# Mutating a minibinder against an LlaBIII-type specificity domain

We start with a 76-residue, three-helix minibinder laid against its target, a Type ISP restriction-modification enzyme LlaBIII C-terminal specificity domain-containing protein from Pseudomonadota.

Target: MPRIPRVKAADDFWAFSKAGRVLAALHVNYEQVEPYPVTFIRGDTSLVPPPDPERFYRVEQMKFAGKRPKLDRSTVIYNASITISGIPLEAYDYVVNGKPALEWVMERQCVKTDKASGIVNDANRYAIETVGDPVYPLRLFQRIITVSLETMKIVKALPALGDLS

Starting binder: GAEERLERLYREALRRARDIRGLILWIGFNVLYPLARRALARARARGFSEEEQERVVAAIVDSQEEMVREFRRRYQ

Predicted starting complex, target first:
């Protein structure tokens, strides 16, 4: 009976173990992840603080620029005052349950009333009441761009099922 | 075993996905789960014993459990 090479078995174990720990830490510590340096093509985010920062940074419904079927996924209308561009398209390769992680975040960062419960889901409430910083939803989106890129880098570096040498 | 631990973590992540913090936890679980399955499939294809298969998977499952514990500690 051929023996399984111990060096290769140990390499897989450590590769997947390390990836698991790094990915877990990346997602738990997302608030400490460096925001991706997008281009602000609308909105002067250099003011600290801007006039009326709660209104300036308020998120209600994020949208891709353009019109279907030609949406520009590299450009996001964050709100009436702020539009960002320069989002790397490969960040959308991080797909979770059939939808990019970035799009899950865009969908959640809104103000909506849940019809079944009557509860108002307001992404700005967490930013204001818990974090104390109205910019939080914008920075979260920028951080999840970084998380998406780093996650795909880690996942793509792991041995595939077909690479059994 | 590890498969029951994975299912429990998935249900916990799904339950917490209602706010933005829980969404990020749920996203993280959904990347780690397929990695655990890939590691297991590789171990099976290489002829590892059932015990060895369990050890290969357990490290990723342990990372997922640590993620949930740290999330609870930090964010409630």
């Amino acid at each position: 009976m051929p023996r399984i090479p111990r060096v290769k078995a140990a390499d897989d174990f450590w590769a997947f173990s390390k990836a698991g720990r790094v990915l877990a830490a990346l997602h738990v510590n997302y608030e400490q992840v460096e925001p991706y340096p997008v281009t602000f093509i609308r909105g002067d985010t250099s003011l600290v603080p801007p006039p009326d920062p709660e209104r300036f940074y308020r998120v209600e419904q994020m949208k891709f620029a353009g019109k279907r079927p030609k949406l520009d996924r590299s450009t996001v209308i964050y709100n009436a005052s702020i539009t960002i561009s320069g989002i790397p398209l490969e960040a959308y390769d991080y797909v979770v349950n059939g939808k990019p992680a970035l799009e899950w975040v865009m969908e959640r960062q809104c103000v909506k009333t849940d019809k079944a419960s009557g509860i108002v889901n307001d992404a700005n409430r967490y930013a204001i009441e818990t974090v104390g910083d109205p910019v939080y939803p914008l920075r979260l989106f920028q951080r999840i761009i970084t998380v998406s890129l780093e996650t795909m880098k880690i996942v793509k570096a792991l041995p595939a099922l077909g690479d059994l040498s | 075993g590890a498969e029951e631990r994975l299912e429990r973590l998935y249900r916990e992540a799904l339950r917490r996905a209602r706010d933005i913090r829980g969404l990020i936890l749920w996203i993280g679980f959904n990347v780690l789960y397929p990695l655990a399955r890939r590691a297991l499939a590789r171990a099976r294809a290489r002829g590892f014993s059932e015990e060895e298969q369990e050890r290969v998977v357990a490290a990723i499952v342990d990372s997922q459990e640590e993620m949930v514990r740290e999330f609870r500690r930090r964010y409630q």

The binder's second helix makes most of the contact, running from the target's R108 and Y126, past Y94 and L23, to F16 and D12. The third helix lies along the target's stretch from F16 to E31, and the backbone of binder residues 17 to 19 hydrogen-bonds to target R108.

Every structure and change in binding here is computed, not measured. We compare each mutant with the template, meaning the best design so far.

## L32S/A39V/Y75F

Binder L32 rests on target G20, L23 and A24, and A39 on F16. Binder Y75 lies against Y30 and E31 and hydrogen-bonds to the V28 backbone. After these mutations, the predicted interface is far less stable, so we keep the template.

The valine adds target F13, but the serine only grazes its patch and the phenylalanine has no steady partner. Losing both nonpolar bulk and a hydrogen-bonding hydroxyl probably contributes.

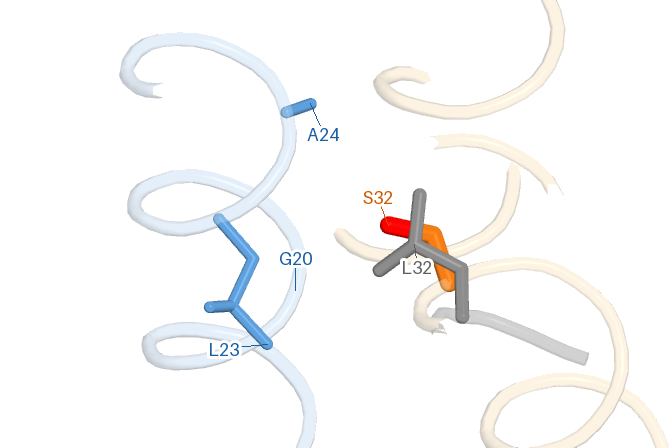
L32S beside target G20, L23 and A24, with the old side chain gray, the new one orange and target residues blue. Each close-up shows one of several predicted models, with close polar atoms joined by dashes; only those that persist from model to model count as bonds in the text.

## L23V/I24Y

Binder L23 sits against target W104, V105 and R108, and binder I24 against Y30 and I144. This variant is predicted to bind far less tightly than the template, and we drop it.

No reliable pose emerges. Shortening one side chain while enlarging its neighbor could spoil the fit, but that is a guess.

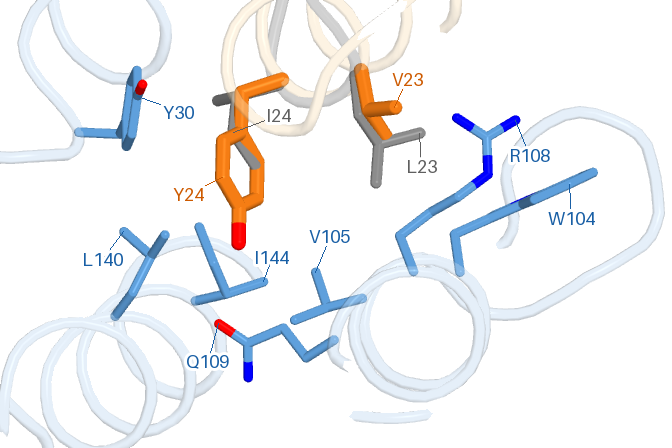
L23V and I24Y near target Y30, W104, R108 and I144.

## L35N/A39Y/R42N

Binder L35 contacts target V155 and L158, and A39 contacts F16. Binder R42 forms a salt bridge with D12 and lies along the target's tail. With these mutations, the binder is expected to bind much less avidly, and the template stays.

The binder's placement becomes uncertain. Asparagine offers neither leucine's greasy surface nor arginine's charge, and the tyrosine may crowd F16.

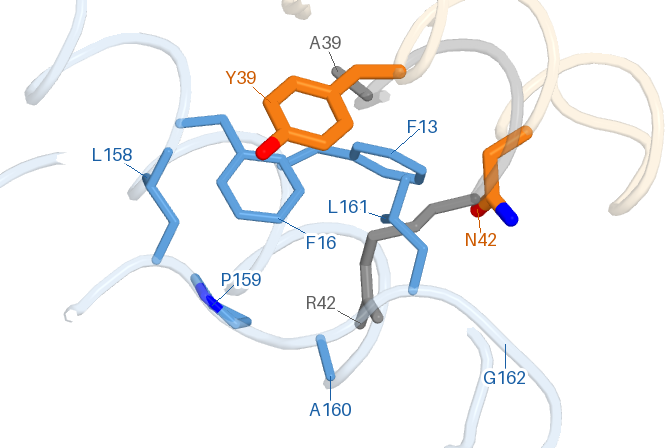
A39Y and R42N near target F13, F16 and L161.

## G28N/L32P

Binder G28 just brushes target H27 and Y94, while L32 covers G20, L23 and A24. When we introduce this pair, predicted binding declines sharply, so neither is kept.

There is no dependable pose to inspect. Proline tends to break a helix, and asparagine may not fit where glycine sits.

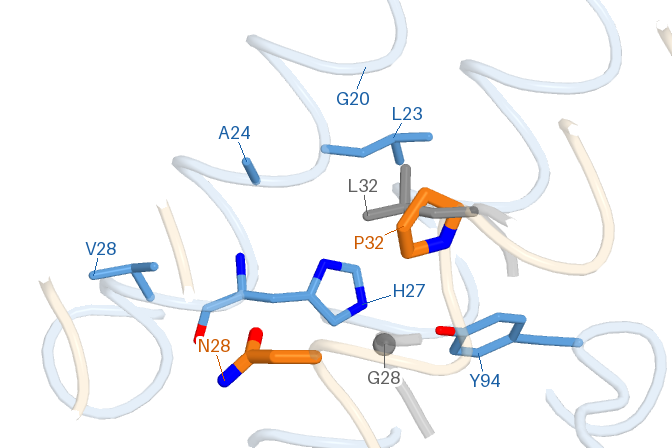
G28N and L32P near target L23, A24, H27 and Y94.

## L23Y/A41L/R42K

Binder L23 meets target W104, V105 and R108, A41 skims L161, and R42 pairs with D12. All told, the variant is predicted to bind much more weakly, and we set it aside.

Again the pose is unresolved. Lysine keeps the positive charge, so added bulk or the loss of arginine's hydrogen bonds may be responsible.

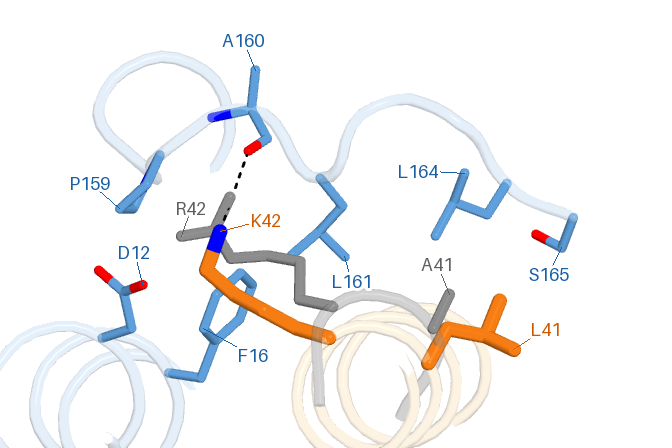
A41L and R42K near target D12, F16 and L161.

## L32F/L35F

These binder leucines contact the target helix around G20 and, from position 35, V155 and L158. With phenylalanine at both, the modelled interface is far less stable, and the leucines stay.

Binder F32 keeps the same partners, while F35 takes up target A19 and G20 and loses V155. The third helix gives up contacts with F16 and V28, suggesting that the rings wedge it away.

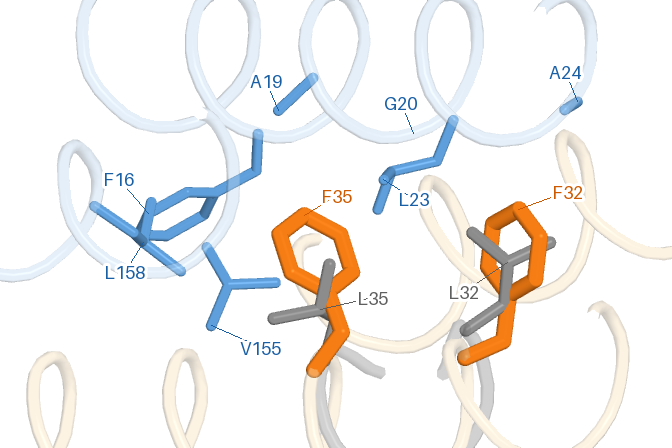
L32F and L35F against target A19, G20, L23 and L158.

## I24R/F71L/R74K

Binder I24 nestles against target Y30 and I144, F71 grazes V28, and R74 hydrogen-bonds to N29 and the V28 backbone. This mutant is expected to bind far less tightly, leaving the template unchanged.

We get no trustworthy pose. Placing a charge against a largely nonpolar patch is one plausible cost.

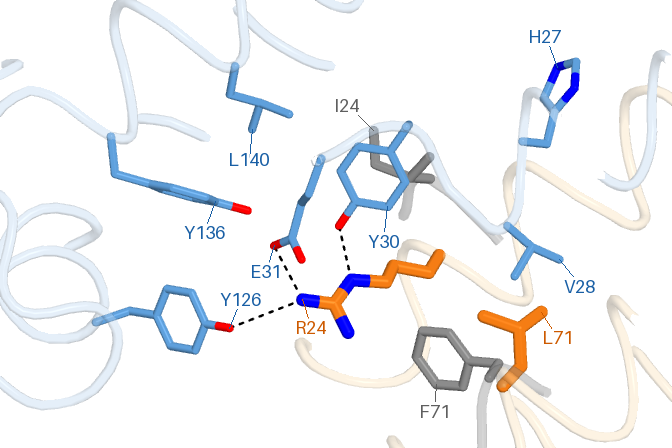
I24R and F71L near target H27, V28, Y30 and L140.

## G28K/N30V

Binder G28 lies lightly against target H27 and Y94, and binder N30 rests on V96. With this pair, the binder is predicted to bind much less avidly, and we discard both.

The complex has no settled arrangement. As with asparagine, position 28 may lack room, though the valine could also matter.

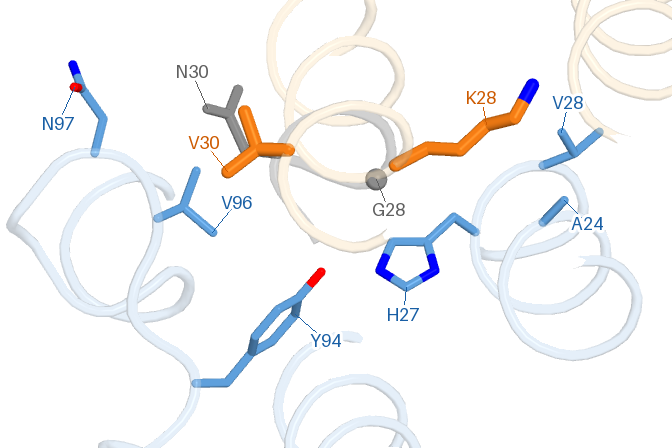
G28K and N30V near target H27, Y94 and V96.

## I20D/R21F/W26V

Binder I20 contacts target R108, Y126 and L140, binder R21 leans on Y126, and W26 spans V96, N97 and W104. When these mutations go in, computed binding falls steeply, so the template stands.

The phenylalanine still reaches Y126, but the aspartate and valine hardly touch the target, and the backbone hydrogen bonds to R108 vanish. Nonpolar packing probably holds this end in place better than a nearby negative charge can.

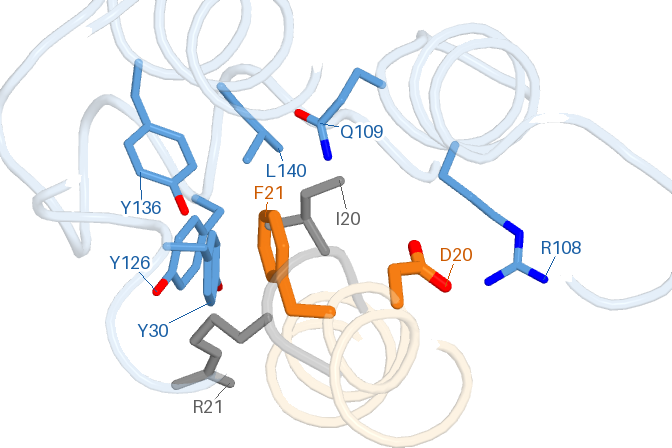
I20D and R21F near target R108, Y126 and L140.

## I20Y/R21Y/G28Y

Binder I20 and R21 share target Y126, and G28 sits by H27 and Y94. All told, the tyrosine variant is expected to bind much more weakly, and it goes no further.

No convincing pose appears. Crowding is a reasonable suspicion, especially where a ring replaces glycine.

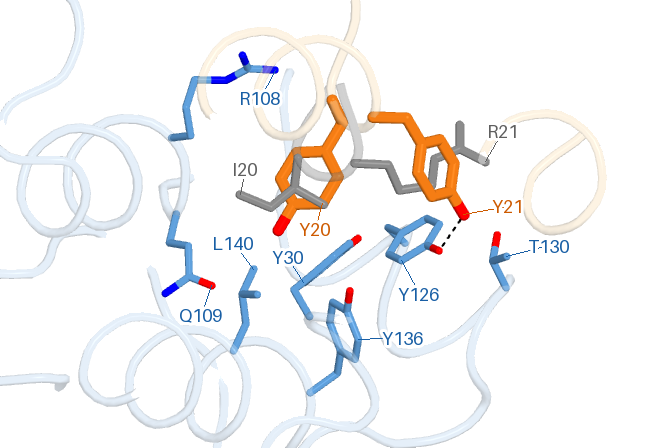
I20Y and R21Y near target Y30, R108, Y126 and L140.

## R42Y/R55A/V68F

Binder R42 engages target D12, F16 and the tail, R55 grazes F13, and V68 has no steady partner. The modelled interface after these mutations is plausibly more stable, and this becomes our template.

Binder Y42 hydrogen-bonds to D12 and lies against F16 and P159 through L161, while L35 moves toward F16 and A19. A ring with a hydroxyl may suit this mixed surface. Binder A55 and F68 make little or no contact, but indirect effects remain possible.

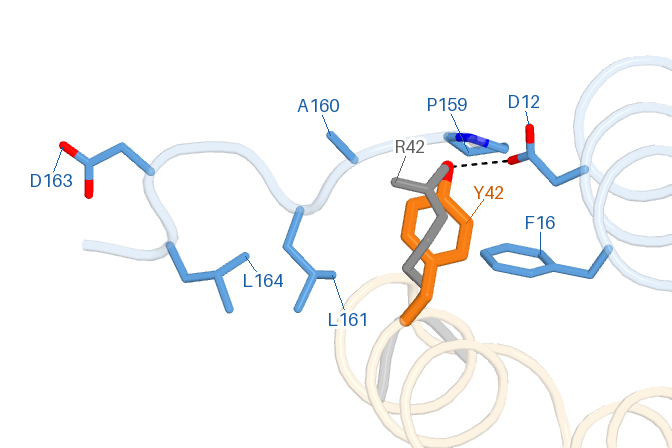
R42Y among target D12, F16, P159 and L161.

## D19N/I24R

The backbone of binder D19 hydrogen-bonds to target R108, and I24 packs against Y30 and I144. This variant is predicted to bind less tightly than the new template, so we leave it behind.

Neither new residue holds a steady contact, and neighboring binder residues let go of R108. Arginine may be a poor match for the isoleucine's niche, loosening this whole end.

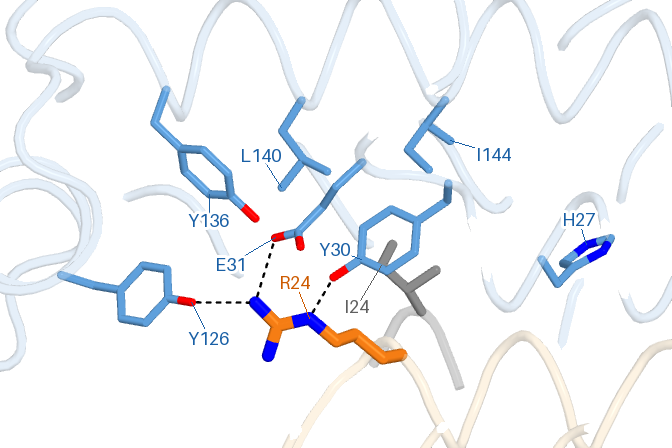
I24R near target Y30, L140 and I144.

## R46L/V56A/A59G

Binder R46 pairs with target D12 but sits close to the like charge of K8. Binder V56 contacts F13, and A59 skims F13 and S17. With these mutations, the binder is expected to bind less avidly, and the template holds.

The leucine finds target A9 and L164, and A56 still reaches F13. Losing the salt bridge may outweigh relieving the repulsion, and glycine may weaken the third helix.

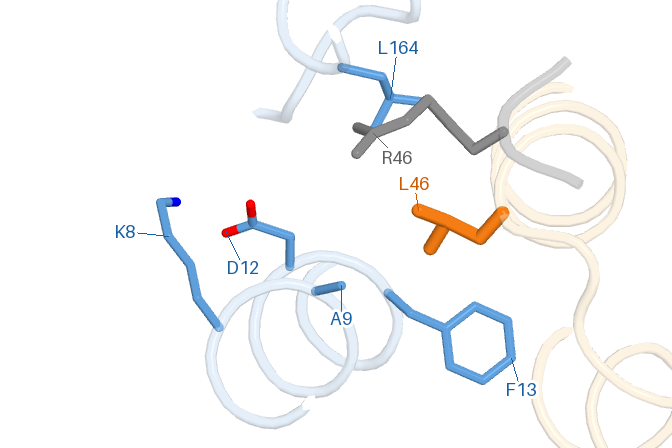
R46L near target K8, A9, D12 and L164.

## W26Y/Y75H

Binder W26 covers target V96, N97 and W104, while Y75 lies on Y30 and hydrogen-bonds to E31. When we make both mutations, predicted binding drops sharply, so we keep neither.

The new tyrosine retains V96 and hydrogen-bonds to N97 but loses W104. The histidine makes only glancing contact. Smaller rings probably cover too little surface.

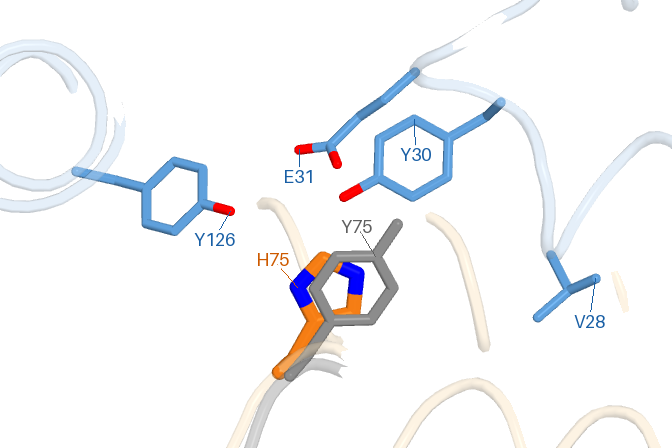
Y75H near target V28, Y30, E31 and Y126.

## G28Q/V56R

Binder G28 brushes target H27 and Y94, and V56 rests on F13. All told, this mutant is computed to bind much more weakly, and it is dropped.

The pose is uncertain, as with every replacement of G28. That suggests a tight space, although the glycine is never changed alone.

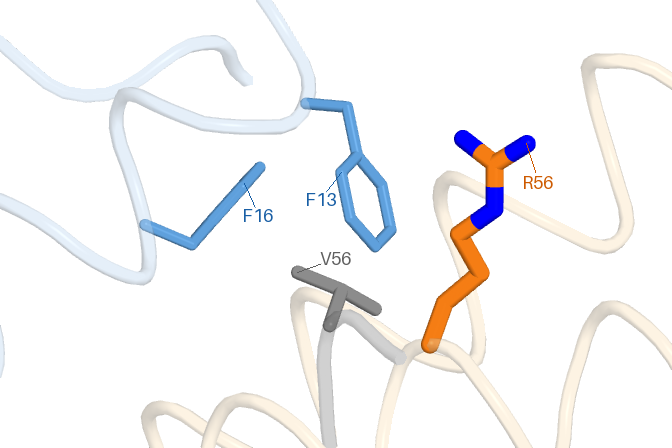
V56R near target F13 and F16.

## A39R/Y42R

Binder A39 contacts target F16, and Y42 engages D12, F16 and the tail. After these mutations, the predicted interface is far more stable, and we adopt the mutant as the template.

The pose shifts. Binder R39 now forms the salt bridge with D12 and lies on F16, while the restored R42 has no steady contact. At the other end, binder R21 gains target Y30 and a salt bridge with E31, and D19 gains Y126, though binder L23 leaves W104 and V105. Reaching D12 from one helical turn earlier may allow a better overall seating.

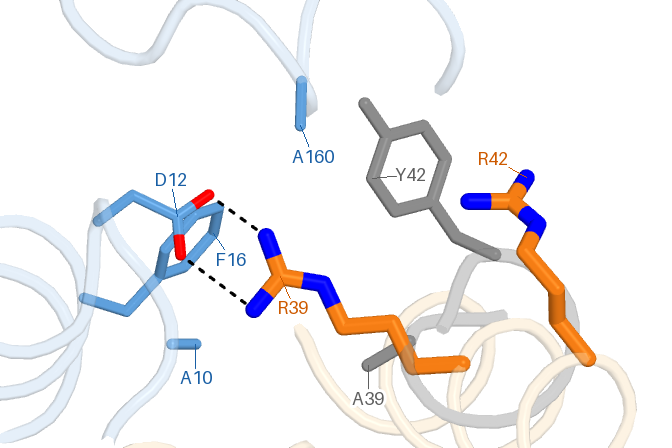
A39R and Y42R near target D12 and F16, with the old binder laid onto the new pose.

## R21I/M67W

Binder R21 lies against target Y30 and Y126 and pairs with E31, while M67 contacts A24. This variant is predicted to bind far less tightly, so the template remains.

It yields no reliable pose. Isoleucine cannot make the salt bridge, and tryptophan may be too large beside A24.

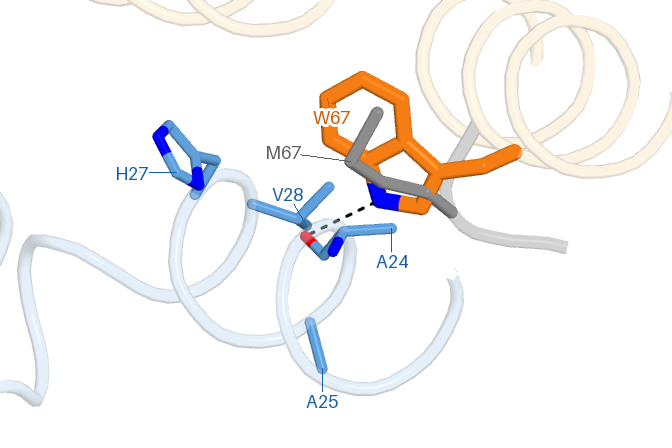
M67W near target A24, H27 and V28.

## R39L/I60V

Binder R39 pairs with target D12, and both it and I60 contact F16. With these mutations, the binder is expected to bind much less avidly, and we reject them.

The leucine packs against F13 and F16 without a salt bridge, and the valine only grazes F16. The pose shifts, returning binder L23 to W104 and V105. This fits the idea that R39 sets the seating, though the shorter valine may share responsibility.

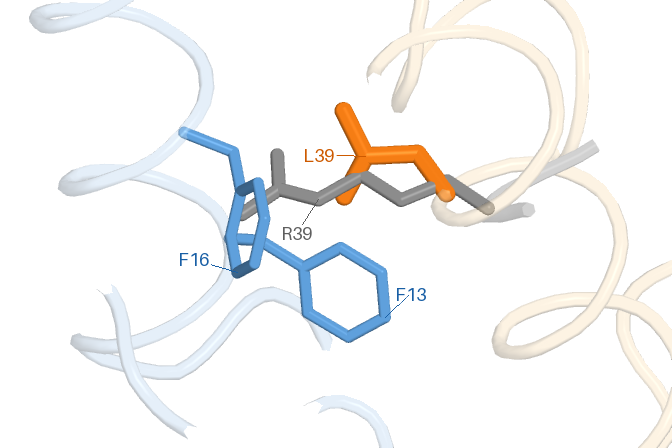
R39L near target F13 and F16, with the old binder laid onto the new pose.

## The final design

Our best design comes from A39R/Y42R and differs from the start by A39R/R55A/V68F. It is predicted to bind far better than the starting binder, with a confidently modelled interface.

Final binder: GAEERLERLYREALRRARDIRGLILWIGFNVLYPLARRRLARARARGFSEEEQEAVVAAIVDSQEEMFREFRRRYQ

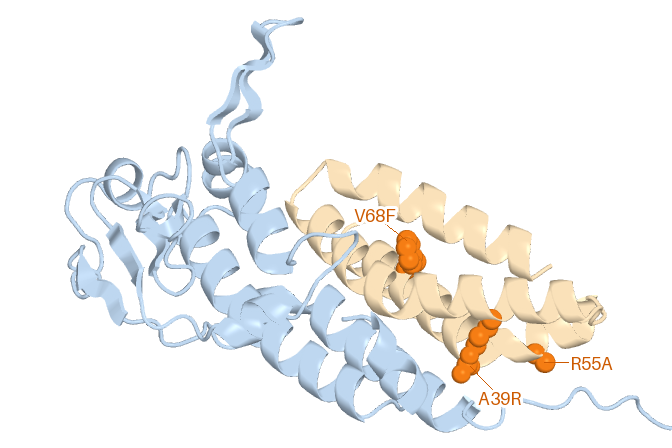
The whole final complex, with the target pale blue, the binder pale orange and side chains that differ from the start as orange spheres.

## What this target wants

Every mutant combines mutations, so our lessons about single positions are inferences. The predictions favor a nonpolar face on the second helix: binder I20 against target R108 and Y126, I24 against Y30 and I144, and W26 across V96, N97 and W104. Binder I27 and V31 cover Y94, while L32, L35 and the third helix's I60 gather around F16.

They also favor arginine near each end, binder R39 for target D12 and binder R21 for target E31, with backbone hydrogen bonds from the end of the first helix to R108.

They disfavor mutants that replace binder G28, put charge at 20 or 24, shrink the rings at 26 and 75, or trade the leucines at 32 and 35 for polar residues, proline or bulky rings.